Antibody Fv variants against a type III secretion protein

The target, a type III secretion protein or one domain of it: MSVFDELLAIKRFREGQAEIAVSRQRLRHAEADAARLGSEAALAAFRDEAERRERAMYGDLCSRVVRVREIEDVLQGVAGLREGERQREQALEAAERQLEAESQALAASRQQHQQAVRLTGKFVELARIHLDEHLKALEQKEDLEMEEAASISRDREDWEQHEEFEPA

The starting Fv: VH: EVQLVQSGAEVKKPGSSVKVSCKASGGTFSRYAISWVRQAPGQGLEWMGAIFGGNGDTNYAQKFQGRVTITADESTSTAYMELSSLRSEDTAVYYCARSYIHWDYFDYWGQGTLVTVSS VL: NFMLTQPHSVSESPGKTVTISCTRSSGSIVFSFVQWYQQRPGSAPTTVIYEDAARPSGVPDRFSGSIDSSSNSASLTISGLKTEDEADYYCQSYDDDTGNYIFGGGTKLTVL

Predicted complex (target, then binder):
């Protein structure tokens, strides 16, 4: 039992360490998801604003006679909006890649914890079986000792009775 | 803005079918699954099934297998749920909800579509 | 599929704290995430807690979530109760074996 108790403590310690690792990975995963959601929202908001600005720029040009430089300025402004959109698309893609990596790491840590839990459970079950076998052996030893005592008593009675009936 | 907008309320007769739409805007449709969740009057939420926007794979709750069909049109970013052989107990509000491709939760919900089945 | 069991109703006074439980029937709750949704009358559900304890942007910090592995349950705790918190609350998890989304039966929170 002392050796068993020490081994069980080691199993529970490893189980606890794996559980802590899952908790740490859950935090990393949640942070990565928050970043993805934020990047998605930022891109959507930028697209809405860029559409409004582009519509206004072209609307201004179409409402009057303009110089060629004014047309060029609007085209450069539109190109700037498209570059801003591209940068935000790249940020979202990076956040999505980071989230995928953290999801895989979380799945791995959950598997490690599940394996540790299963090992502890197997160890506890084997210990229960061993205890049952030990208790059964003690019952058999007690039964044998009682049978030996009864047999000795019967042999003594037979011997004493035999002596009494031997006439000298 | 990321949002899910559903089609309007419908009144149907028993034995007919209903098809509800869910337009997802503001995100990348192929990265998400669209689930359909219904809620009968005074009852809780009940998941019906989902479609993955990227490849069109579907998964249906056993209760609805054979009666529900979930489809999607990536070009319009719209998912559809069709429920056939309607009964009065199918009267419910039907919600669509979005989940990222490896996620256990819904990040956005549609406004709901009331489907009333009565004779 | 496993089941998620919630109390049918809870009530508490404004300013107080309430806890709503969500007990998983089979399999360990620590191997999946638990989400909480708030649904006000006549409205669609909204997420108040995801991934056990995370809050979406805009959800006040008086909403908190936790997991208790020994009772195989999740809890949603709302402190500083306000009358606007009166709503139905649902817990939810995902069953990896079937690909199904599992909802609890819902809890009606009344703020008196």
């Amino acid at each position: 039992m002392s050796v068993f108790d020490e081994l069980l403590a080691i199993k529970r310690f490893r189980e606890g360490q794996a559980e802590i690792a899952v908790s740490r990975q859950r935090l990393r995963h949640a942070e990565a998801d928050a970043a993805r959601l934020g990047s998605e929202a930022a891109l959507a908001a930028f697209r809405d604003e860029a559409e409004r600005r582009e519509r206004a720029m072209y609307g201004d040009l179409c409402s009057r006679v303009v110089r060629v430089r004014e047309i060029e300025d609007v085209l450069q402004g539109v190109a700037g909006l498209r570059e801003g959109e591209r940068q935000r698309e790249q940020a979202l893609e990076a956040a999505e890649r980071q989230l995928e990596a953290e999801s895989q790491a979380l799945a791995a840590s959950r598997q490690q914890h599940q394996q540790a839990v299963r090992l502890t459970g197997k160890f506890v079950e084997l210990a229960r079986i061993h205890l049952d076998e030990h208790l059964k052996a003690l019952e058999q030893k007690e039964d044998l000792e009682m049978e030996e005592a009864a047999s000795i008593s019967r042999d003594r009675e037979d011997w004493e009775q035999h002596e009494e009936f031997e006439p000298a | 803005e990321v949002q899910l907008v559903q089609s309007g309320a419908e009144v149907k007769k028993p034995g007919s079918s209903v098809k509800v739409s869910c337009k997802a805007s503001g995100g990348t449709f192929s990265r998400y699954a669209i689930s359909w969740v219904r809620q009968a009057p005074g009852q809780g939420l009940e998941w019906m099934g989902a479609i993955f926007g990227g490849n069109g794979d579907t998964n249906y709750a056993q209760k609805f297998q054979g009666r529900v069909t979930i489809t999607a049109d990536e070009s319009t970013s719209t998912a559809y749920m069709e429920l056939s052989s309607l009964r009065s107990e199918d009267t419910a509000v039907y919600y669509c909800a979005r989940s990222y491709i490896h996620w256990d939760y819904f990040d956005y919900w549609g406004q709901g579509t009331l489907v009333t089945v009565s004779s | 599929n496993f089941m998620l069991t919630q109390p049918h109703s809870v009530s508490e006074s404004p300013g107080k704290t309430v806890t709503i439980s969500c007990t998983r029937s089979s399999g360990s709750i620590v191997f999946s995430f638990v989400q909480w949704y708030q649904q006000r009358p006549g409205s669609a559900p909204t997420t108040v807690i995801y991934e056990d304890a995370a809050r979406p942007s805009g959800v006040p910090d008086r909403f908190s979530g936790s997991i208790d592995s020994s009772s195989n349950s999740a809890s949603l705790t709302i402190s500083g109760l306000k009358t606007e918190d009166e709503a139905d609350y649902y817990c939810q998890s995902y069953d990896d074996d079937t690909g199904n989304y599992i909802f609890g039966g819902g809890t009606k929170l009344t703020v008196l």

Binder residues carry H: (heavy chain) or L: (light chain), target residues have no prefix, and numbering runs sequentially along each chain. The site is helical and rich in charge. The starting heavy chain meets Asp33, Arg36, Leu37, Glu40, Glu96 and Leu99, while the light chain lies against Arg26, His29, His113 and Gln114. All structures and binding outcomes here are computed predictions, not measurements.

(1) H:Gly27, in CDR-H1, only grazes Glu40. How does H:G27L change binding? It erodes predicted binding, so the start remains the running best. The variant has no reliably modelled pose, but the loop may need glycine's flexibility or lack room for leucine.

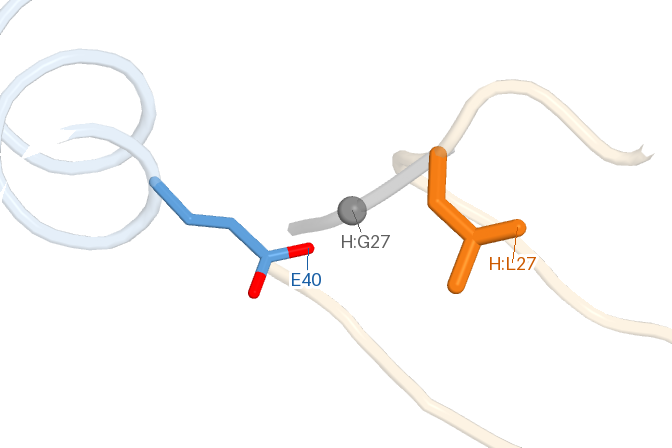
H:G27L beside Glu40, with the old residue in gray, the new one in orange and the target in blue. The close-ups each come from a single predicted structure, whose polar contacts are dashed; a bond that most other predictions lack is treated as absent in the text.

(2) H:Tyr100, in CDR-H3, rests against Arg36, Glu96 and Leu99. Does H:Y100K bind better or worse than the running best? Worse; predicted binding drops. Lysine's contacts are uncertain, but a thin, charged chain probably replaces the ring's broad surface poorly.

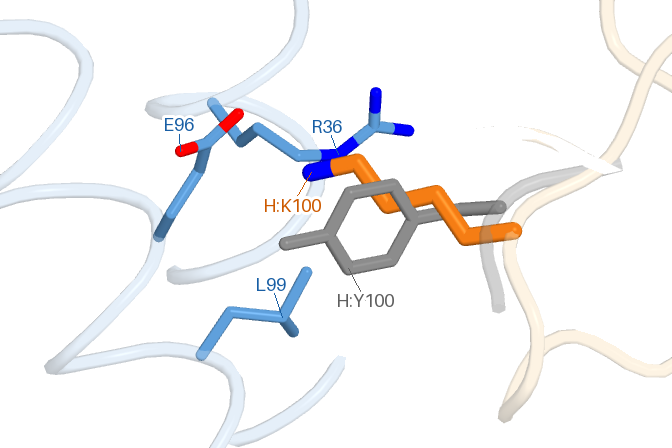
H:Y100K overlaid on the earlier pose, with Arg36, Glu96 and Leu99.

(3) H:Arg98, in CDR-H3, forms a salt bridge with Glu40 and sits near the like charge of Arg36. With H:R98K, is binding tightened or loosened? Loosened, by the look of the prediction. No trustworthy pose emerges, but since the charge is kept, arginine's reach and forked hydrogen-bonding tip may be what matters.

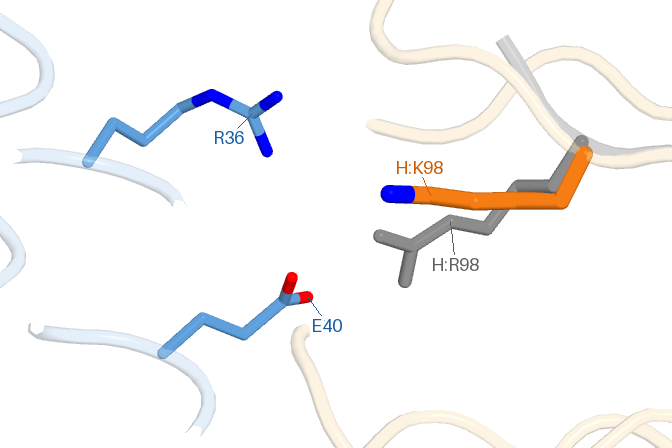
H:R98K overlaid on the earlier pose, with Arg36 and Glu40.

(4) L:Phe31, in CDR-L1, lies against His113 and Gln114. What does L:F31D do to binding? It boosts predicted binding, and this variant becomes the running best. L:Asp31 makes a backbone hydrogen bond with Arg110, and L:Glu51 gains a hydrogen bond to the backbone of Ala30. A small acid plausibly suits this polar, arginine-bearing patch better than a hydrophobic ring does.

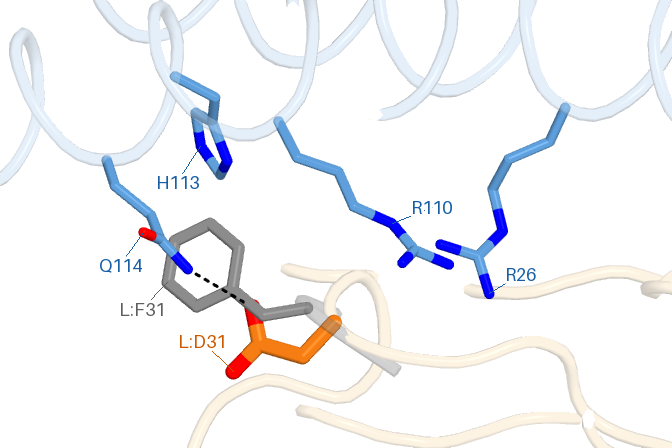
L:F31D among Arg26, Arg110, His113 and Gln114.

(5) H:Tyr32, in CDR-H1, now hydrogen-bonds to both Arg36 and Glu40. Would H:Y32W bind better or worse? Far worse; predicted binding drops steeply, and the complex cannot be placed with confidence. Tryptophan is bulkier and lacks the hydroxyl, so it probably cannot bridge the two charged residues.

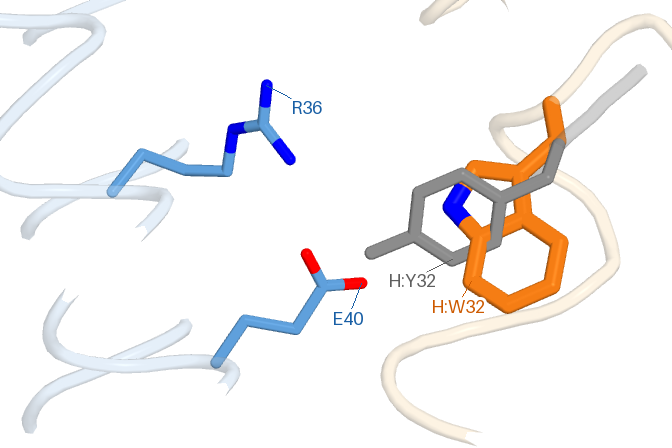
H:Y32W beside Arg36 and Glu40.

(6) L:Phe33, in CDR-L1, contacts Arg26, His29 and Leu106. Does L:F33E tighten or loosen binding? Seemingly neither, as modelled, and the mutation is not kept. The glutamate forms a salt bridge with Arg110 and its loop gains backbone hydrogen bonds with Gln114, but the bonds from L:Asp31 to Arg110 and L:Glu51 to Ala30 disappear. The gains and losses may cancel.

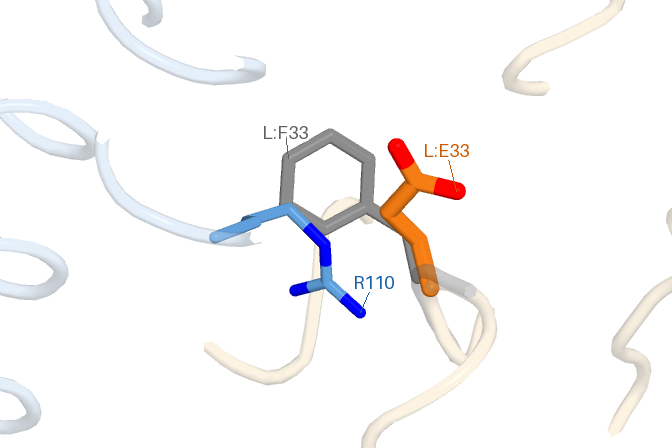
L:F33E beside Arg110, with the earlier binder overlaid on the new pose.

(7) H:Y32R replaces the tyrosine that bonds to Arg36 and Glu40. How does binding respond? It is predicted to erode. The arginine makes salt bridges with Glu40 and Glu96 but brings positive charge close to Arg36, and the light chain loses contacts with Ala30 and Glu19. Those costs seem to outweigh the new bridges.

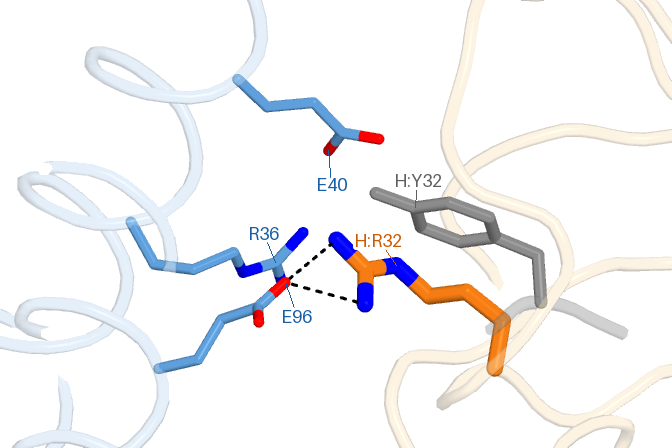
H:Y32R with Arg36, Glu40 and Glu96.

(8) L:Ala54, in CDR-L2, just brushes Ala30. Is L:A54S better or worse than the running best? Neither, predicted binding is about the same, and alanine stays. Serine makes only glancing contact with Arg26 and Ala30. Some contacts shift elsewhere, but this position is probably too peripheral for an added hydroxyl to matter.

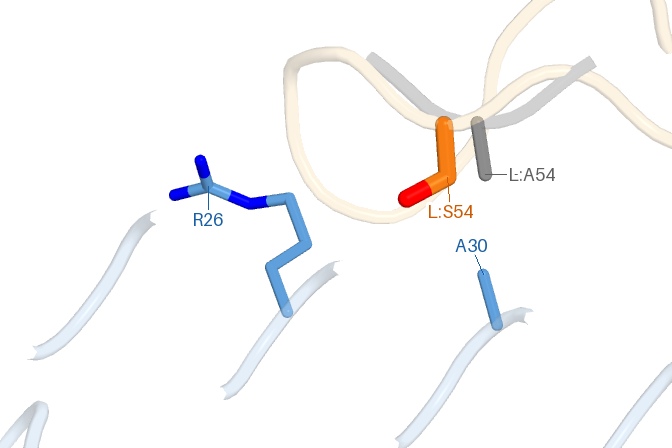
L:A54S near Arg26 and Ala30, with the earlier binder overlaid on the new pose.

(9) H:Arg31, in CDR-H1, lies along Glu96 and forms a salt bridge with it. With H:R31E, is binding tightened or loosened? Greatly loosened, according to the prediction. There is no dependable pose to inspect, but reversing the charge likely turns attraction to Glu96 into repulsion.

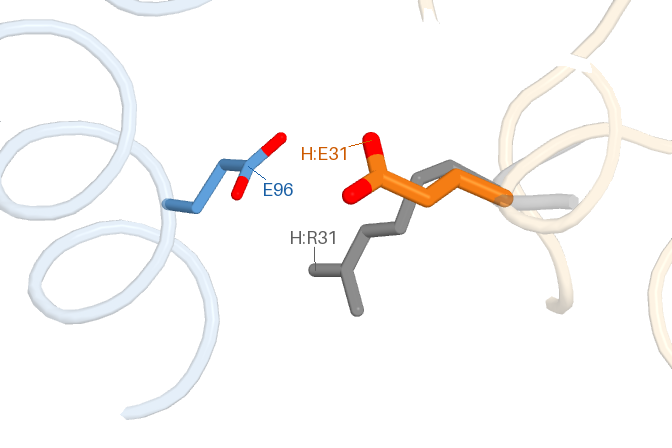
H:R31E overlaid on the earlier pose, with Glu96.

(10) L:Ser32, in CDR-L1, makes a backbone hydrogen bond with Arg26. How does L:S32W change binding? It sharply erodes predicted binding and leaves the pose unresolved. Even a backbone contact can depend on the side chain, and a large indole may push the loop out of position.

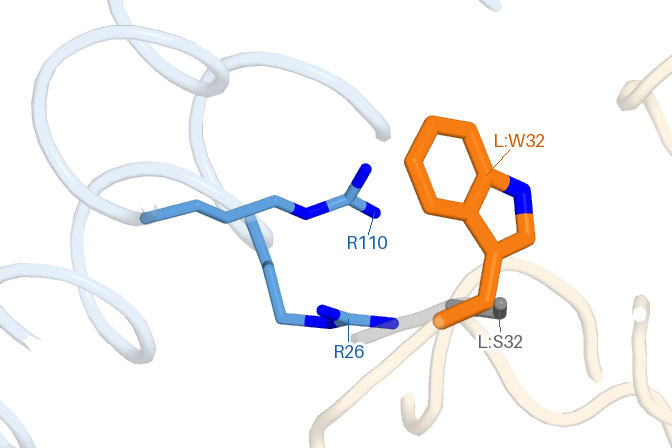
L:S32W overlaid on the earlier pose, with Arg26 and Arg110.

(11) H:Y100R replaces the ring lying against Arg36, Glu96 and Leu99. Does this variant bind better or worse? Much worse; computed binding falls a long way, with no settled pose. As with lysine, the likely trouble is lost aromatic packing together with a positive charge beside Arg36.

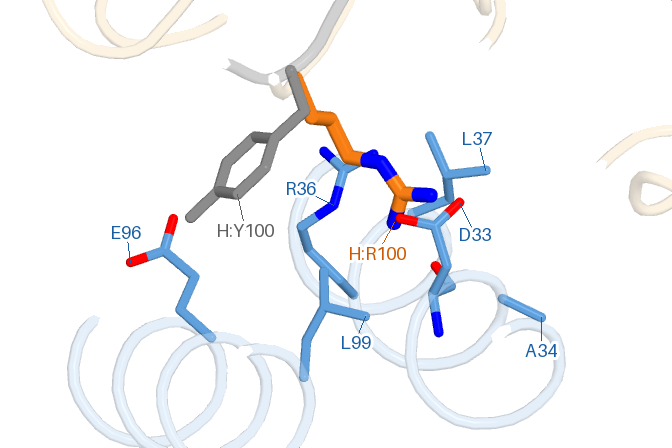
H:Y100R overlaid on the earlier pose, with Asp33, Arg36, Leu37, Glu96 and Leu99.

(12) H:Y32E puts an acid where tyrosine bonds to Arg36 and Glu40. Is binding tightened or loosened? Loosened severely, as modelled, and the new contacts cannot be assigned. Glutamate could pair with Arg36 but may be repelled by Glu40. With tryptophan and arginine also ranking lower, the position seems to prefer tyrosine's neutral hydroxyl, which can both donate and accept hydrogen bonds.

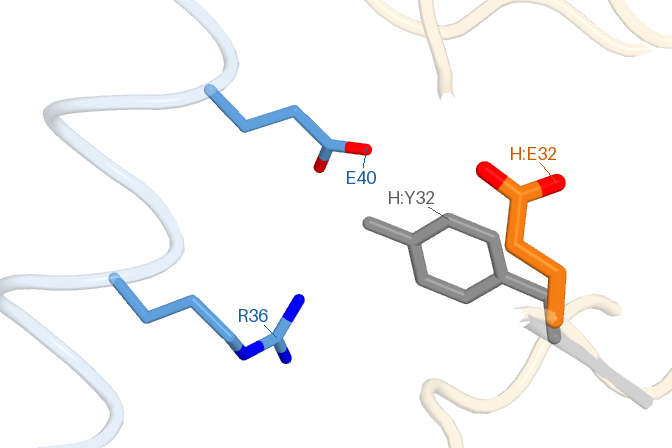
H:Y32E overlaid on the earlier pose, with Arg36 and Glu40.

(13) L:Asp31, carried forward from variant 4, has a backbone hydrogen bond with Arg110. What does L:D31L do to binding? It erodes predicted binding heavily, leaving no reliable pose. Both leucine and phenylalanine rank below aspartate, which suggests that its charge or polarity counts here.

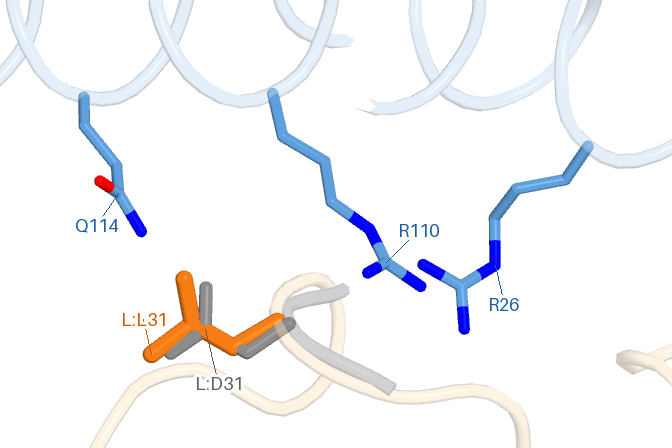
L:D31L overlaid on the earlier pose, with Arg26, Arg110 and Gln114.

(14) L:Tyr50, a framework residue, presses against Asp33, Ala34 and Leu37. Would L:Y50W bind better or worse than the running best? Far worse; expected binding drops sharply. The resulting geometry is uncertain, but the larger ring may not fit against the helix.

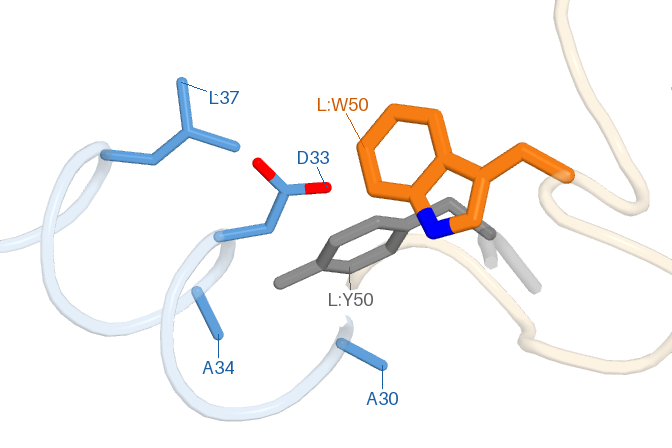
L:Y50W with Ala30, Asp33, Ala34 and Leu37.

(15) H:Trp103, in CDR-H3, leans on Leu99 in the running best. With H:W103S, is binding tightened or loosened? Tightened, by the look of the prediction, and the mutation joins L:F31D in the running best. Serine hydrogen-bonds to Asp33, while neighbouring H:His102 gains a backbone hydrogen bond with His29 and packing against Leu99. Arg36 gains a hydrogen bond from H:Tyr105 but loses its salt bridge with H:Asp107. Removing bulk may let the loop settle closer to the target.

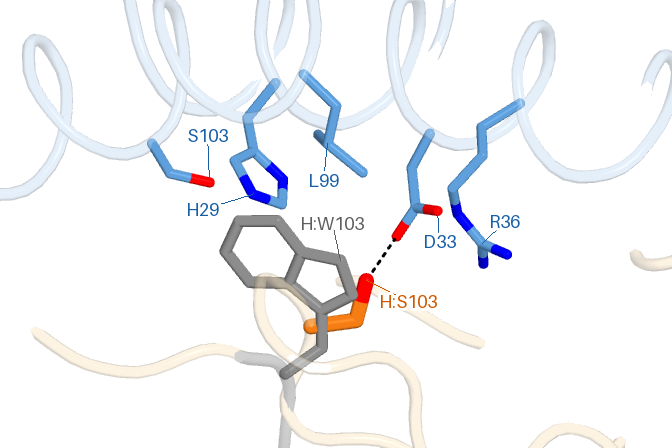
H:W103S with the target's His29, Asp33, Arg36, Leu99 and Ser103.

(16) L:Asp52, in CDR-L2, forms a salt bridge with Arg26. How does L:D52F change binding? It erodes modelled binding, so aspartate stays. Phenylalanine lies against Arg26, and although the H:Asp107 bridge returns, CDR-L1 loses contacts with Glu19, His113 and Gln114. Packing appears to be a poor substitute for pairing with this arginine's charge.

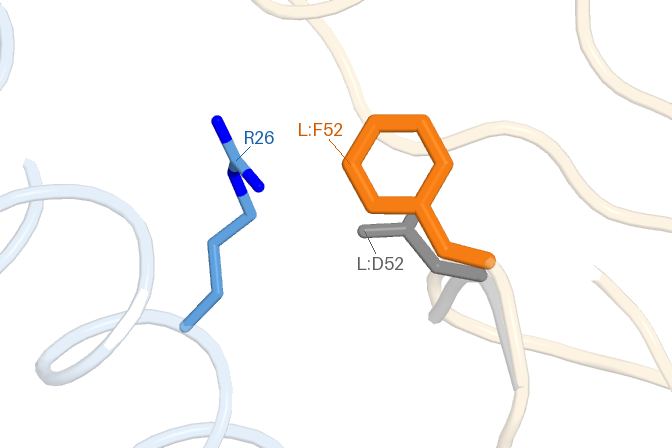
L:D52F beside Arg26.

(17) L:F33G removes the ring that contacts Arg26, His29 and Leu106. Does it bind better or worse? Better; predicted binding improves, and the mutation is kept. Glycine scarcely reaches Arg26, but L:Asp31 gains a backbone hydrogen bond with that residue, L:Val30 meets Val22, and H:Asp107 regains its bridge to Arg36. H:His102 loses Leu99, and H:Tyr105 loses Arg36 and Leu37. Glycine's own contacts do not explain the gain, which may come from a better-seated loop.

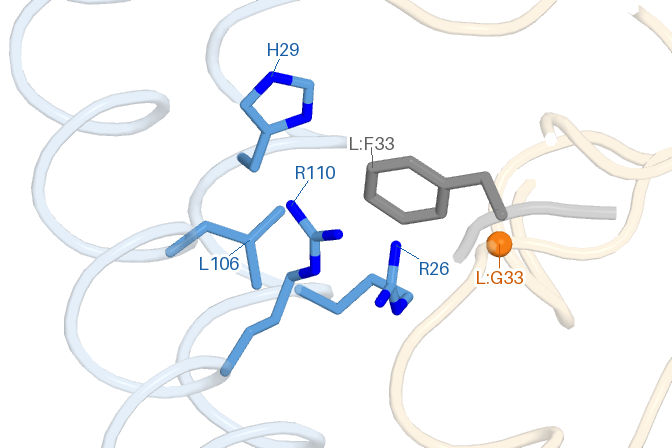
L:F33G with Arg26, His29, Leu106 and Arg110.

The best design overall is L:F31D + H:W103S + L:F33G, with a confidently modelled interface and far better predicted binding than the start.

Its sequence: VH: EVQLVQSGAEVKKPGSSVKVSCKASGGTFSRYAISWVRQAPGQGLEWMGAIFGGNGDTNYAQKFQGRVTITADESTSTAYMELSSLRSEDTAVYYCARSYIHSDYFDYWGQGTLVTVSS VL: NFMLTQPHSVSESPGKTVTISCTRSSGSIVDSGVQWYQQRPGSAPTTVIYEDAARPSGVPDRFSGSIDSSSNSASLTISGLKTEDEADYYCQSYDDDTGNYIFGGGTKLTVL

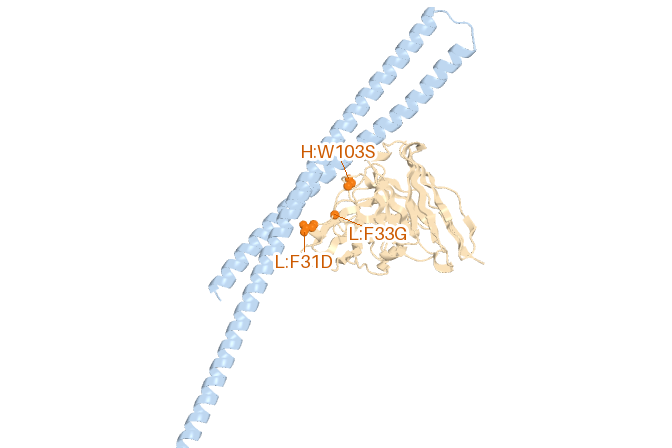
The whole final complex, with the target in pale blue, the binder in pale orange and L:F31D + H:W103S + L:F33G as orange spheres.

What does this target want from a binder? On the heavy chain, the predictions favor arginines at H:31 and H:98 to pair with Glu96 and Glu40, a tyrosine at H:32 to bridge Arg36 and Glu40, and another at H:100 to cover Arg36, Glu96 and Leu99. On the light chain, they favor aspartates at L:31 and L:52, near Arg110 and Arg26, and tyrosine at L:50 against the helix. Small residues do best among those tried at the other sensitive loop positions: serine at H:103 and L:32, and glycine at H:27 and L:33.

The predictions disfavor tryptophan at H:32, H:103, L:32 and L:50, hydrophobic replacements for the two aspartates, positive charge at H:100, either charge at H:32, and an acid facing Glu96. Overall, they favor keeping the anchoring tyrosines and matched charges, with little bulk in the loops around them.